Mutating a nanobody against a bacterial ParE-like toxin domain-containing protein

The target is a bacterial ParE-like toxin domain-containing protein: MKHFTSPEFWKLYRTLPHSVKDLADKNFSLLKNNPRHPSLHMKKAGRYWSVRVGLHYRAVAVEVLSGLLWFWIGSHEDYNKLMG

The starting nanobody, numbered sequentially like the target: QVQLQESGGGLVMTGGSLRLSCAVSGRTSTIKRVAWFRQAPGKEREFVSGMSWDGADTYSADSVKDRFTISRDKTKNTVYLQMNSLKPEDTAVYYCAATPLNLKYLQYRPELYDYWGQGTQVTVSS

The predicted pose of the binder on its target:
């Protein structure tokens, strides 16, 4: 499974608190080494995948031909608005 | 589980108008946003105009925002694109697309649309 990030993901990432950025970096490392790690809480809904970033944040990807494109990261509240 | 079918394309002279229609059927309750995209030969598919399924907001690309209007007839589950003041550079295949995502700043990305029609050709001659 290949992982890609979009420019929009990085724009959202840059707005996060420093501690949340550190957790996001850790979780991308876990995705590469052990994608089944329980702390990721990786979920699938249709073409969309999400992982937890600490207690209050999530990152979201969409299935593309070559793997997963991570396009979004934000608070749990904003995640609920995005995923409806 | 959602099907989209475009119609209304054709040949039109510069300065003319066309209205495209997109019939939407199937599990429409899953849809949050709909949009029109277009693709000219040798170019990437680009966002044209989109709206929330409930009609609360619309957004159009800068190149078309004063000439094209997206709308929806809720009773018929039909989405429209009214195209006025057409130019040769508007020549493209136009696609209707739908997404379950409540997009706010990402509505221009085709990867985030789950359902697509087959497209309808619009040709604008000089």
């Amino acid at each position: 499974m290949k992982h890609f990030t979009s420019p929009e993901f990085w724009k959202l990432y840059r707005t996060l608190p420093h501690s949340v950025k550190d957790l996001a970096d850790k979780n991308f490392s876990l995705l590469k080494n052990n994608p089944r790690h329980p702390s990721l809480h990786m979920k699938k809904a249709g073409r969309y995948w999400s992982v937890r970033v600490g207690l209050h944040y999530r990152a979201v990807a969409v299935e593309v031909l070559s793997g997963l494109l991570w396009f979004w990261i934000g608070s749990h509240e904003d995640y609920n608005k995005l995923m409806g | 589980q959602v099907q989209l079918q475009e119609s209304g394309g054709g040949l039109v002279m510069t300065g003319g108008s066309l209205r495209l229609s997109c019939a939407v059927s199937g599990r429409t309750s899953t849809i949050k946003r709909v949009a029109w995209f277009r693709q000219a030969p040798g170019k990437e598919r680009e966002f044209v105009s989109g709206m929330s399924w409930d009609g609360a907001d619309t957004y159009s690309a800068d190149s078309v925002k004063d000439r094209f209007t997206i709308s929806r007839d809720k009773t018929k589950n039909t989405v429209y694109l009214q195209m006025n003041s057409l130019k040769p550079e508007d020549t493209a295949v136009y696609y209707c697309a739908a997404t379950p995502l409540n997009l706010k700043y990402l509505q221009y990305r085709p990867e985030l649309y789950d359902y697509w029609g087959q497209g309808t050709q619009v040709t604008v001659s000089s």

All structures and binding outcomes here are computed, and none is measured.

Can I order the nanobody with arginine in place of Lys32 and lysine in place of Pro110 without losing binding? Yes, binding is predicted to improve. In CDR1, Lys32 only grazes the target's Gly84, whereas arginine hydrogen bonds to its backbone. Position 110, in CDR3, has no lasting contact either way, and the binder's Arg109 stops resting against the target's Glu8. The new bond may explain the gain, but neither mutation is tested alone. This variant becomes the parent, the design on which trials build until a better one replaces it.

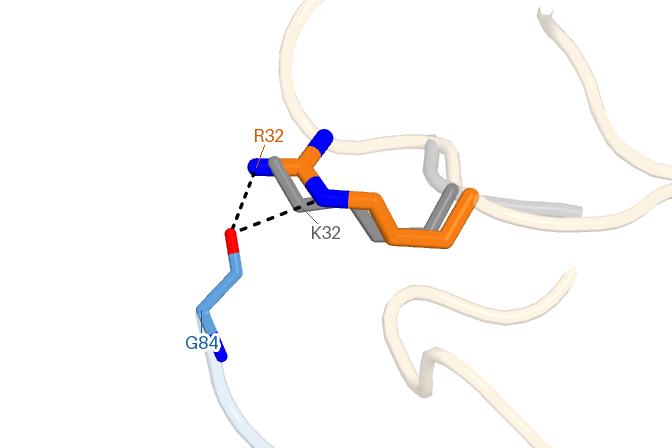
Arginine in place of Lys32 near the target's Gly84, with the old side chain gray, the new one orange and target residues blue. Only one of the repeated predictions is pictured each time, with dashes for its possible hydrogen bonds; the text counts only contacts that most of the models share.

With phenylalanine in place of Leu112 and tryptophan in place of Tyr113, is binding tightened or loosened? Greatly loosened, the prediction says. In the parent's CDR3, Leu112 nestles against the target's Val62 and Phe71, and the backbones of residues 112 and 113 hydrogen bond to its Tyr48 and Arg47, respectively. The variant cannot be placed reliably, so crowding by the larger rings is only a guess.

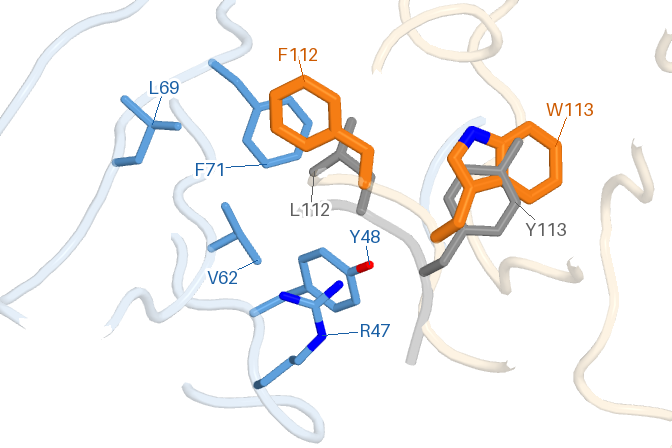
Phenylalanine in place of Leu112 and tryptophan in place of Tyr113, with the target's Arg47, Tyr48, Val62 and Phe71.

How does a variant with isoleucine in place of Thr99 and asparagine in place of Leu106 compare with the parent? Its predicted affinity falls far short. Both sites lie in CDR3, where residue 99 still just brushes the target's Tyr48. Asn106 keeps leucine's contacts with the target's Glu8 and Phe71 and adds a hydrogen bond to the Phe71 backbone, while the binder's Leu103 also reaches Phe71. Those additions may not repay the cost of taking a polar amide out of water.

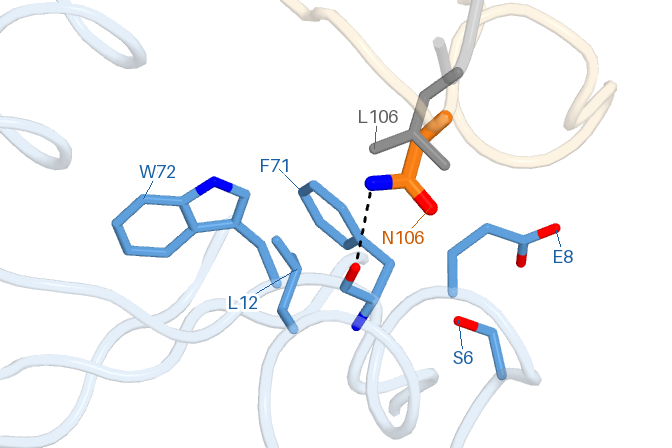
Asparagine in place of Leu106, beside the target's Glu8 and Phe71.

Can I safely order lysine in place of Arg32 and glutamate in place of Pro100? No, binding is expected to drop sharply. Returning to lysine gives up the hydrogen bond to the target's Gly84, and in CDR3, glutamate loses proline's faint touch on the target's Tyr48. Either loss could matter, as could removing a proline that stiffens the loop.

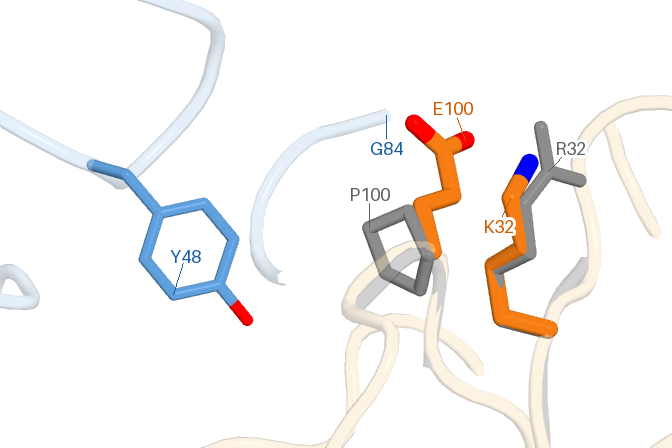
Lysine in place of Arg32 and glutamate in place of Pro100, with the target's Tyr48 and Gly84.

Does asparagine in place of Asp54, with histidine in place of Tyr108, tighten or loosen binding? Seemingly neither, as modelled, so the parent stays. Position 54, in CDR2, has no stable contact before or after. In CDR3, histidine preserves tyrosine's hydrogen bond to the target's Glu8 and also leans against it, but the binder's Arg32 loses its bond to the target's Gly84. The changes may cancel.

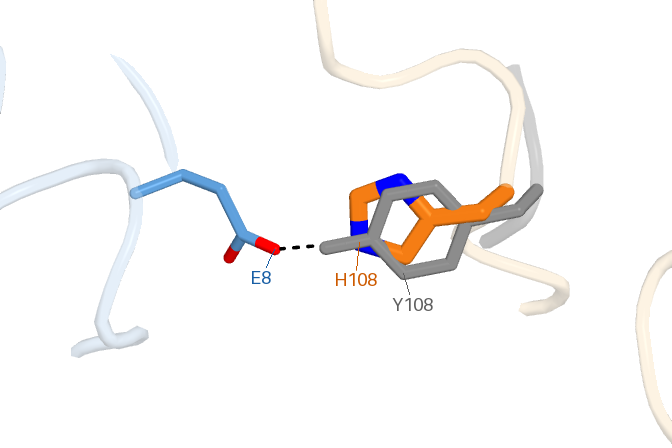
Histidine in place of Tyr108, beside the target's Glu8.

How does affinity compare with the parent's after putting phenylalanine in place of Leu106 and tryptophan in place of Tyr108? It is predicted to fall short. Trp108 still hydrogen bonds to the target's Glu8 and now lies against it. Phe106 also keeps contact with Glu8 but trades the target's Phe71 for its Leu12, suggesting that shape matters here as well as hydrophobicity.

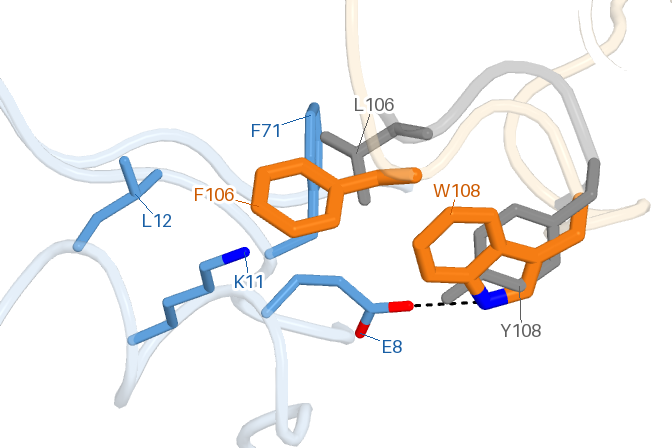
Phenylalanine in place of Leu106 and tryptophan in place of Tyr108, with the target's Glu8, Leu12 and Phe71.

Can I order tyrosine in place of Leu103 and valine in place of Leu112 without worry? No, computed binding drops steeply, and no trustworthy complex emerges. In the parent's CDR3, Leu103 only skims the target's Leu82, while Leu112 sits against its Val62 and Phe71. Valine may be too short to fill that space, though the tyrosine could also be responsible.

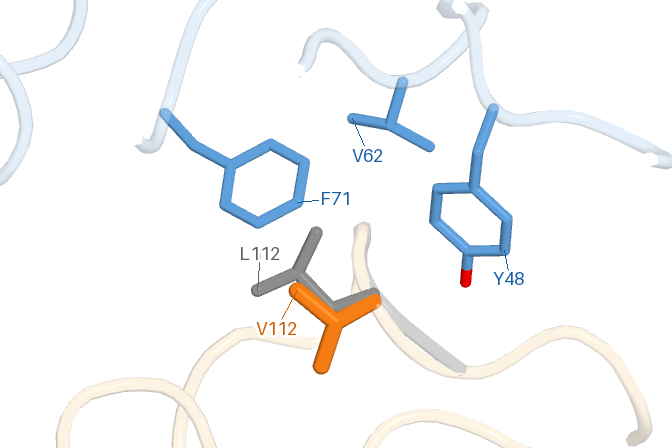
Valine in place of Leu112, overlaid on the parent's pose, with the target's Tyr48, Val62 and Phe71.

With tyrosine in place of Arg32 and tryptophan in place of Asn102, is binding tighter or looser? Far looser, by prediction. The parent's Asn102, in CDR3, hydrogen bonds to the backbone of the target's Lys81 and lies against its Leu82, bonding backbone to backbone. Arg32 bonds to the target's Gly84. Bulky rings may suit these polar roles poorly, but the variant's position is too uncertain to tell.

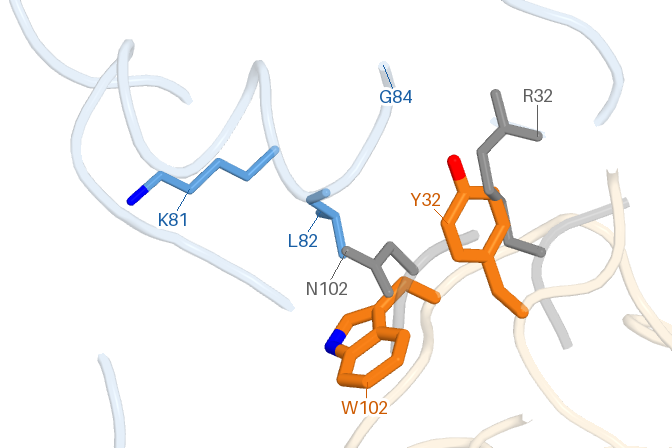
Tryptophan in place of Asn102 and tyrosine in place of Arg32, with the target's Lys81, Leu82 and Gly84.

How does isoleucine in place of Leu103, with asparagine in place of Leu106, fare against the parent? It falls short in modelled affinity. Residue 103 still hardly reaches the target's Leu82. Asn106 again touches the target's Glu8 and Phe71 and bonds to the Phe71 backbone, but the binder's Asn102 and Tyr113 lose their hydrogen bonds to the target's Lys81 and Arg47. A bond gained locally can come with losses elsewhere.

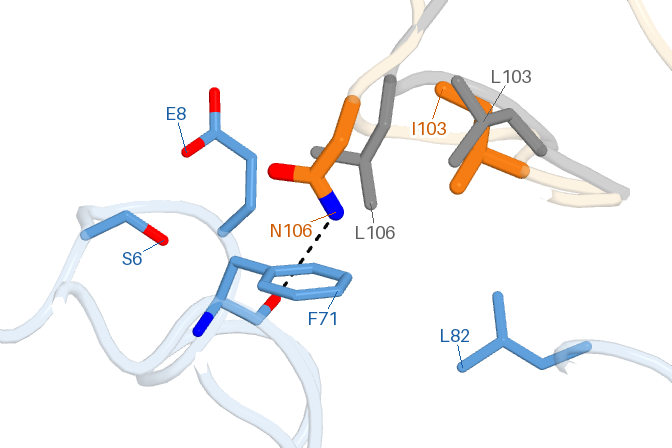
Asparagine in place of Leu106 and isoleucine in place of Leu103, with the target's Glu8, Phe71 and Leu82.

Can I order tyrosine in place of Arg33 and valine in place of Pro100 without sacrificing binding? Yes, binding is expected to improve, and this becomes the parent. Valine settles against the target's Tyr48, which proline only grazes, while position 33 in CDR1 makes no lasting contact either way. The binder's Arg109 again rests on the target's Glu8, though Arg32 loses its bond to the target's Gly84. Better nonpolar cover for Tyr48 is a plausible cause, but the valine is not tested alone.

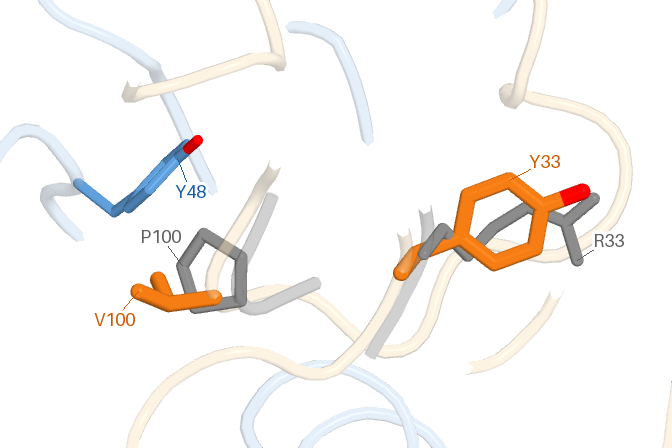
Valine in place of Pro100 and tyrosine in place of Arg33, with the target's Tyr48.

With asparagine in place of Leu112 and glutamine in place of Asp114, is binding tightened or loosened? Much loosened in the prediction, which finds no dependable arrangement. The parent's Asp114, in CDR3, forms a salt bridge with the target's Arg47 and both touches and hydrogen bonds to its Tyr48. Glutamine lacks the charge for that bridge, and asparagine is probably a poor substitute for leucine against the target's nonpolar Val62 and Phe71.

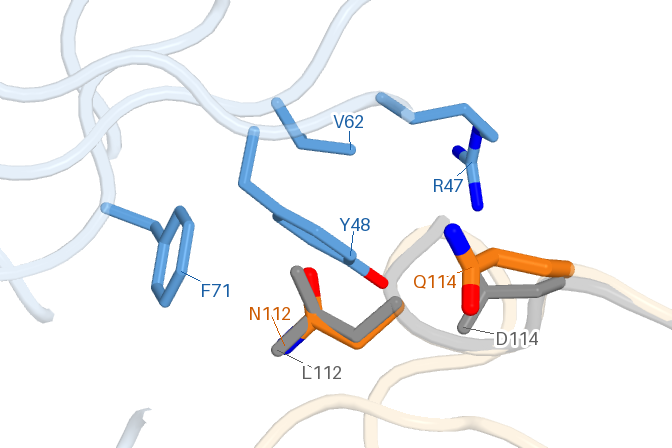
Asparagine in place of Leu112 and glutamine in place of Asp114, overlaid on the parent's pose, with the target's Arg47, Tyr48, Val62 and Phe71.

How does a variant with serine in place of Thr99 and histidine in place of Tyr108 compare with the parent? It outperforms the parent in predicted affinity and replaces it. Serine brushes the target's Tyr48 as threonine does, and histidine, like tyrosine, touches and hydrogen bonds to the target's Glu8. The contacts do not explain the gain, and the same histidine brings none when paired with Asn54 on the earlier parent.

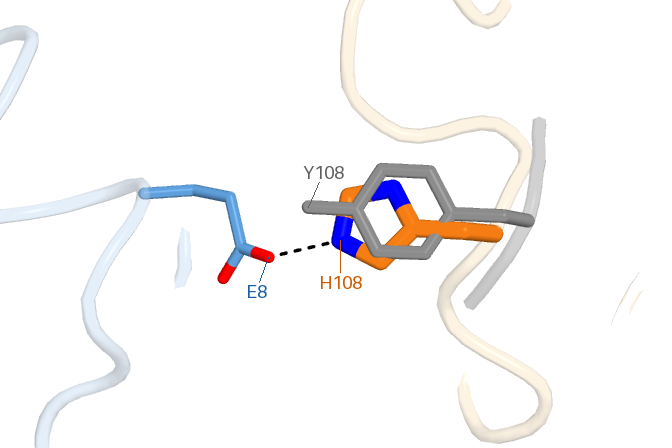
Histidine in place of Tyr108, next to the target's Glu8.

Can I order tyrosine in place of His108 and aspartate in place of Arg109 and keep binding? No, binding is predicted to drop. The parent holds the target's Glu8 through a hydrogen bond from His108 and a salt bridge from its CDR3 neighbor Arg109. Neither replacement keeps a stable contact, perhaps because aspartate and the target's glutamate repel each other.

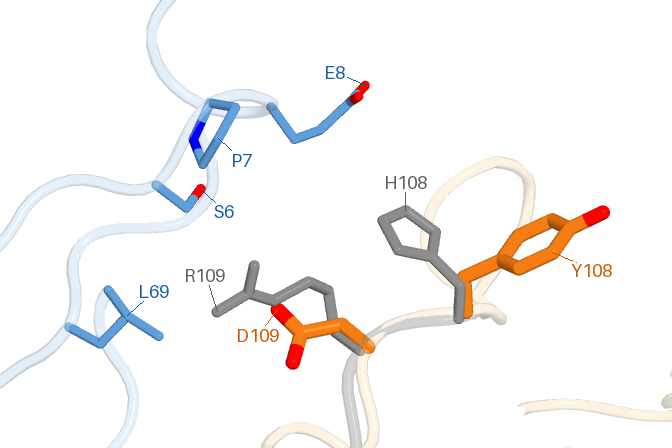
Aspartate in place of Arg109 and tyrosine in place of His108, with the target's Ser6, Pro7, Glu8 and Leu69.

Does phenylalanine in place of Leu101, with tryptophan in place of Tyr105, tighten or loosen binding? It loosens modelled binding greatly, leaving no reliable picture of the complex. In the parent's CDR3, Leu101 is tucked among the target's Tyr48, Phe71, Leu82 and Met83, whereas Tyr105 scarcely meets its Glu8. A rigid ring may not fit the leucine's snug site, although the tryptophan cannot be cleared.

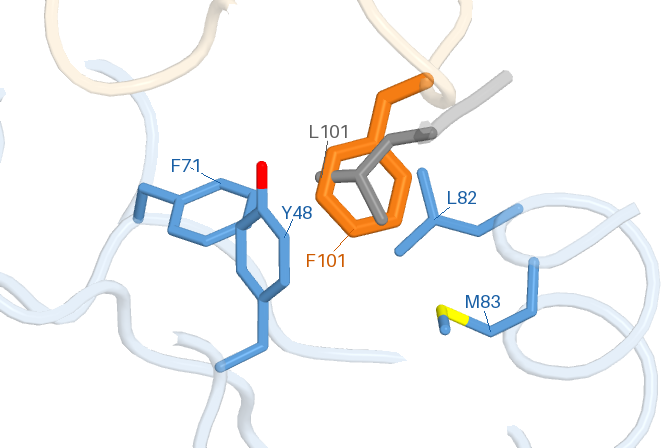
Phenylalanine in place of Leu101, among the target's Tyr48, Phe71, Leu82 and Met83.

Where does threonine in place of Arg32, with phenylalanine in place of Arg109, leave affinity relative to the parent? Far below it, as computed. Phe109 still lies against the target's Glu8 but cannot form the salt bridge, and the binder's His108 loses its hold on Glu8 too. Thr32 gives up only a light touch on the target's Gly84, so the losses around Glu8 seem the likelier cause.

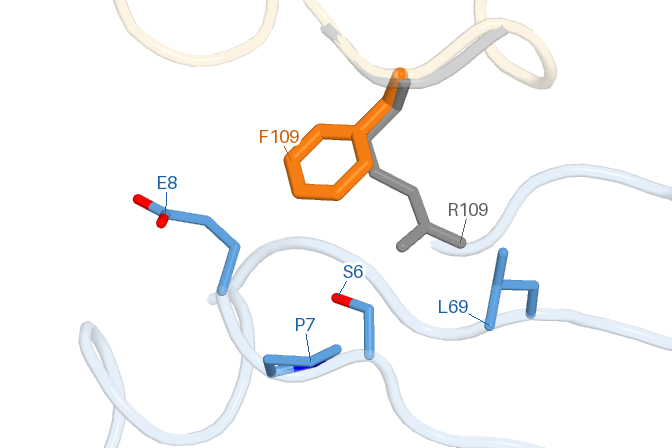
Phenylalanine in place of Arg109, with the target's Ser6, Pro7, Glu8 and Leu69.

Can I order tyrosine in place of both Asn102 and His108 without weakening binding? No, a drop is expected. Tyr102 keeps the backbone bond with the target's Leu82, which needs no particular side chain, but no longer nestles against that residue or bonds to the target's Lys81. Tyr108 loses histidine's contact with the target's Glu8, so both sites may contribute.

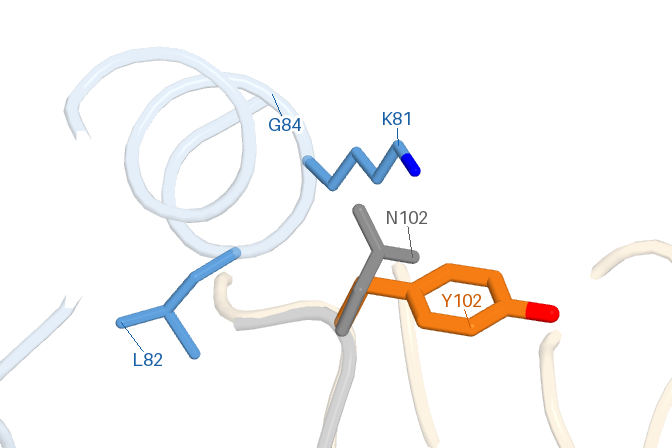
Tyrosine in place of Asn102, with the target's Lys81, Leu82 and Gly84.

With glutamine in place of Ser99 and proline in place of Arg109, is binding tightened or loosened? Severely loosened, according to the prediction. Gln99 loses serine's slight touch on the target's Tyr48, and Pro109 meets the target's Leu69 instead of bridging to Glu8. Elsewhere, the binder's Leu101 leaves the target's Leu82, and Leu106 leaves Glu8 and Phe71, while the binder's Leu103 picks up Phe71 and Leu82 and its Tyr105 picks up Glu8. Proline may be reshaping the loop as well as removing a charge.

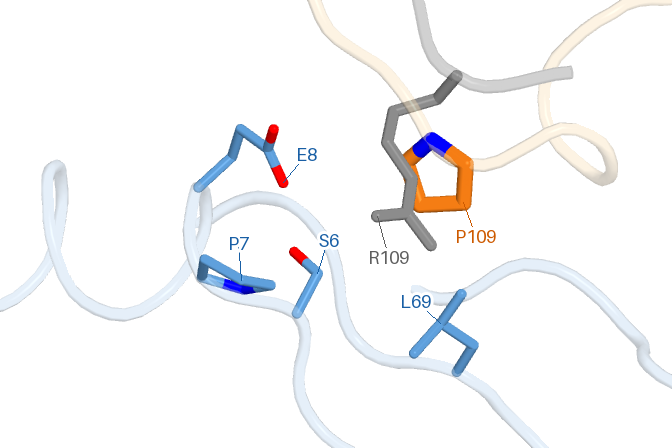
Proline in place of Arg109, with the target's Ser6, Pro7, Glu8 and Leu69.

Which design comes out best? It is the parent carrying Arg32, Tyr33, Ser99, Val100, His108 and Lys110. Its interface is modelled with confidence, and it is predicted to bind far better than the starting nanobody.

Its sequence is: QVQLQESGGGLVMTGGSLRLSCAVSGRTSTIRYVAWFRQAPGKEREFVSGMSWDGADTYSADSVKDRFTISRDKTKNTVYLQMNSLKPEDTAVYYCAASVLNLKYLQHRKELYDYWGQGTQVTVSS

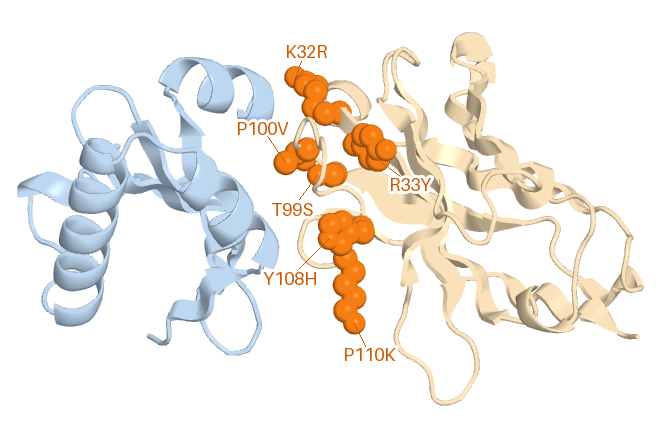
The whole final complex, with the target pale blue, the binder pale orange and side chains that differ from the start as orange spheres.

What does this target want from a binder? The predictions favor an interface carried by CDR3, with medium-sized aliphatic side chains at its center: Leu101 among the target's Tyr48, Phe71, Leu82 and Met83, Leu106 and Leu112 on its Phe71, and Val100 on its Tyr48. Around these they favor matched polar partners: Arg109 and a hydrogen-bonding residue such as His108 for the target's Glu8, Asp114 for its Arg47 and Tyr48, and compact Asn102 for the backbone of its Lys81 and Leu82. The binder's backbone from 111 to 113 adds hydrogen bonds to the target's Arg47 and Tyr48.

The predictions disfavor aromatic rings at binder positions 101, 102, 106 and 112, asparagine at 106 or 112, valine at 112, glutamate at 100, and losing the positive charge at 109 or the negative one at 114. Because every trial pairs two mutations, each of these preferences remains an inference.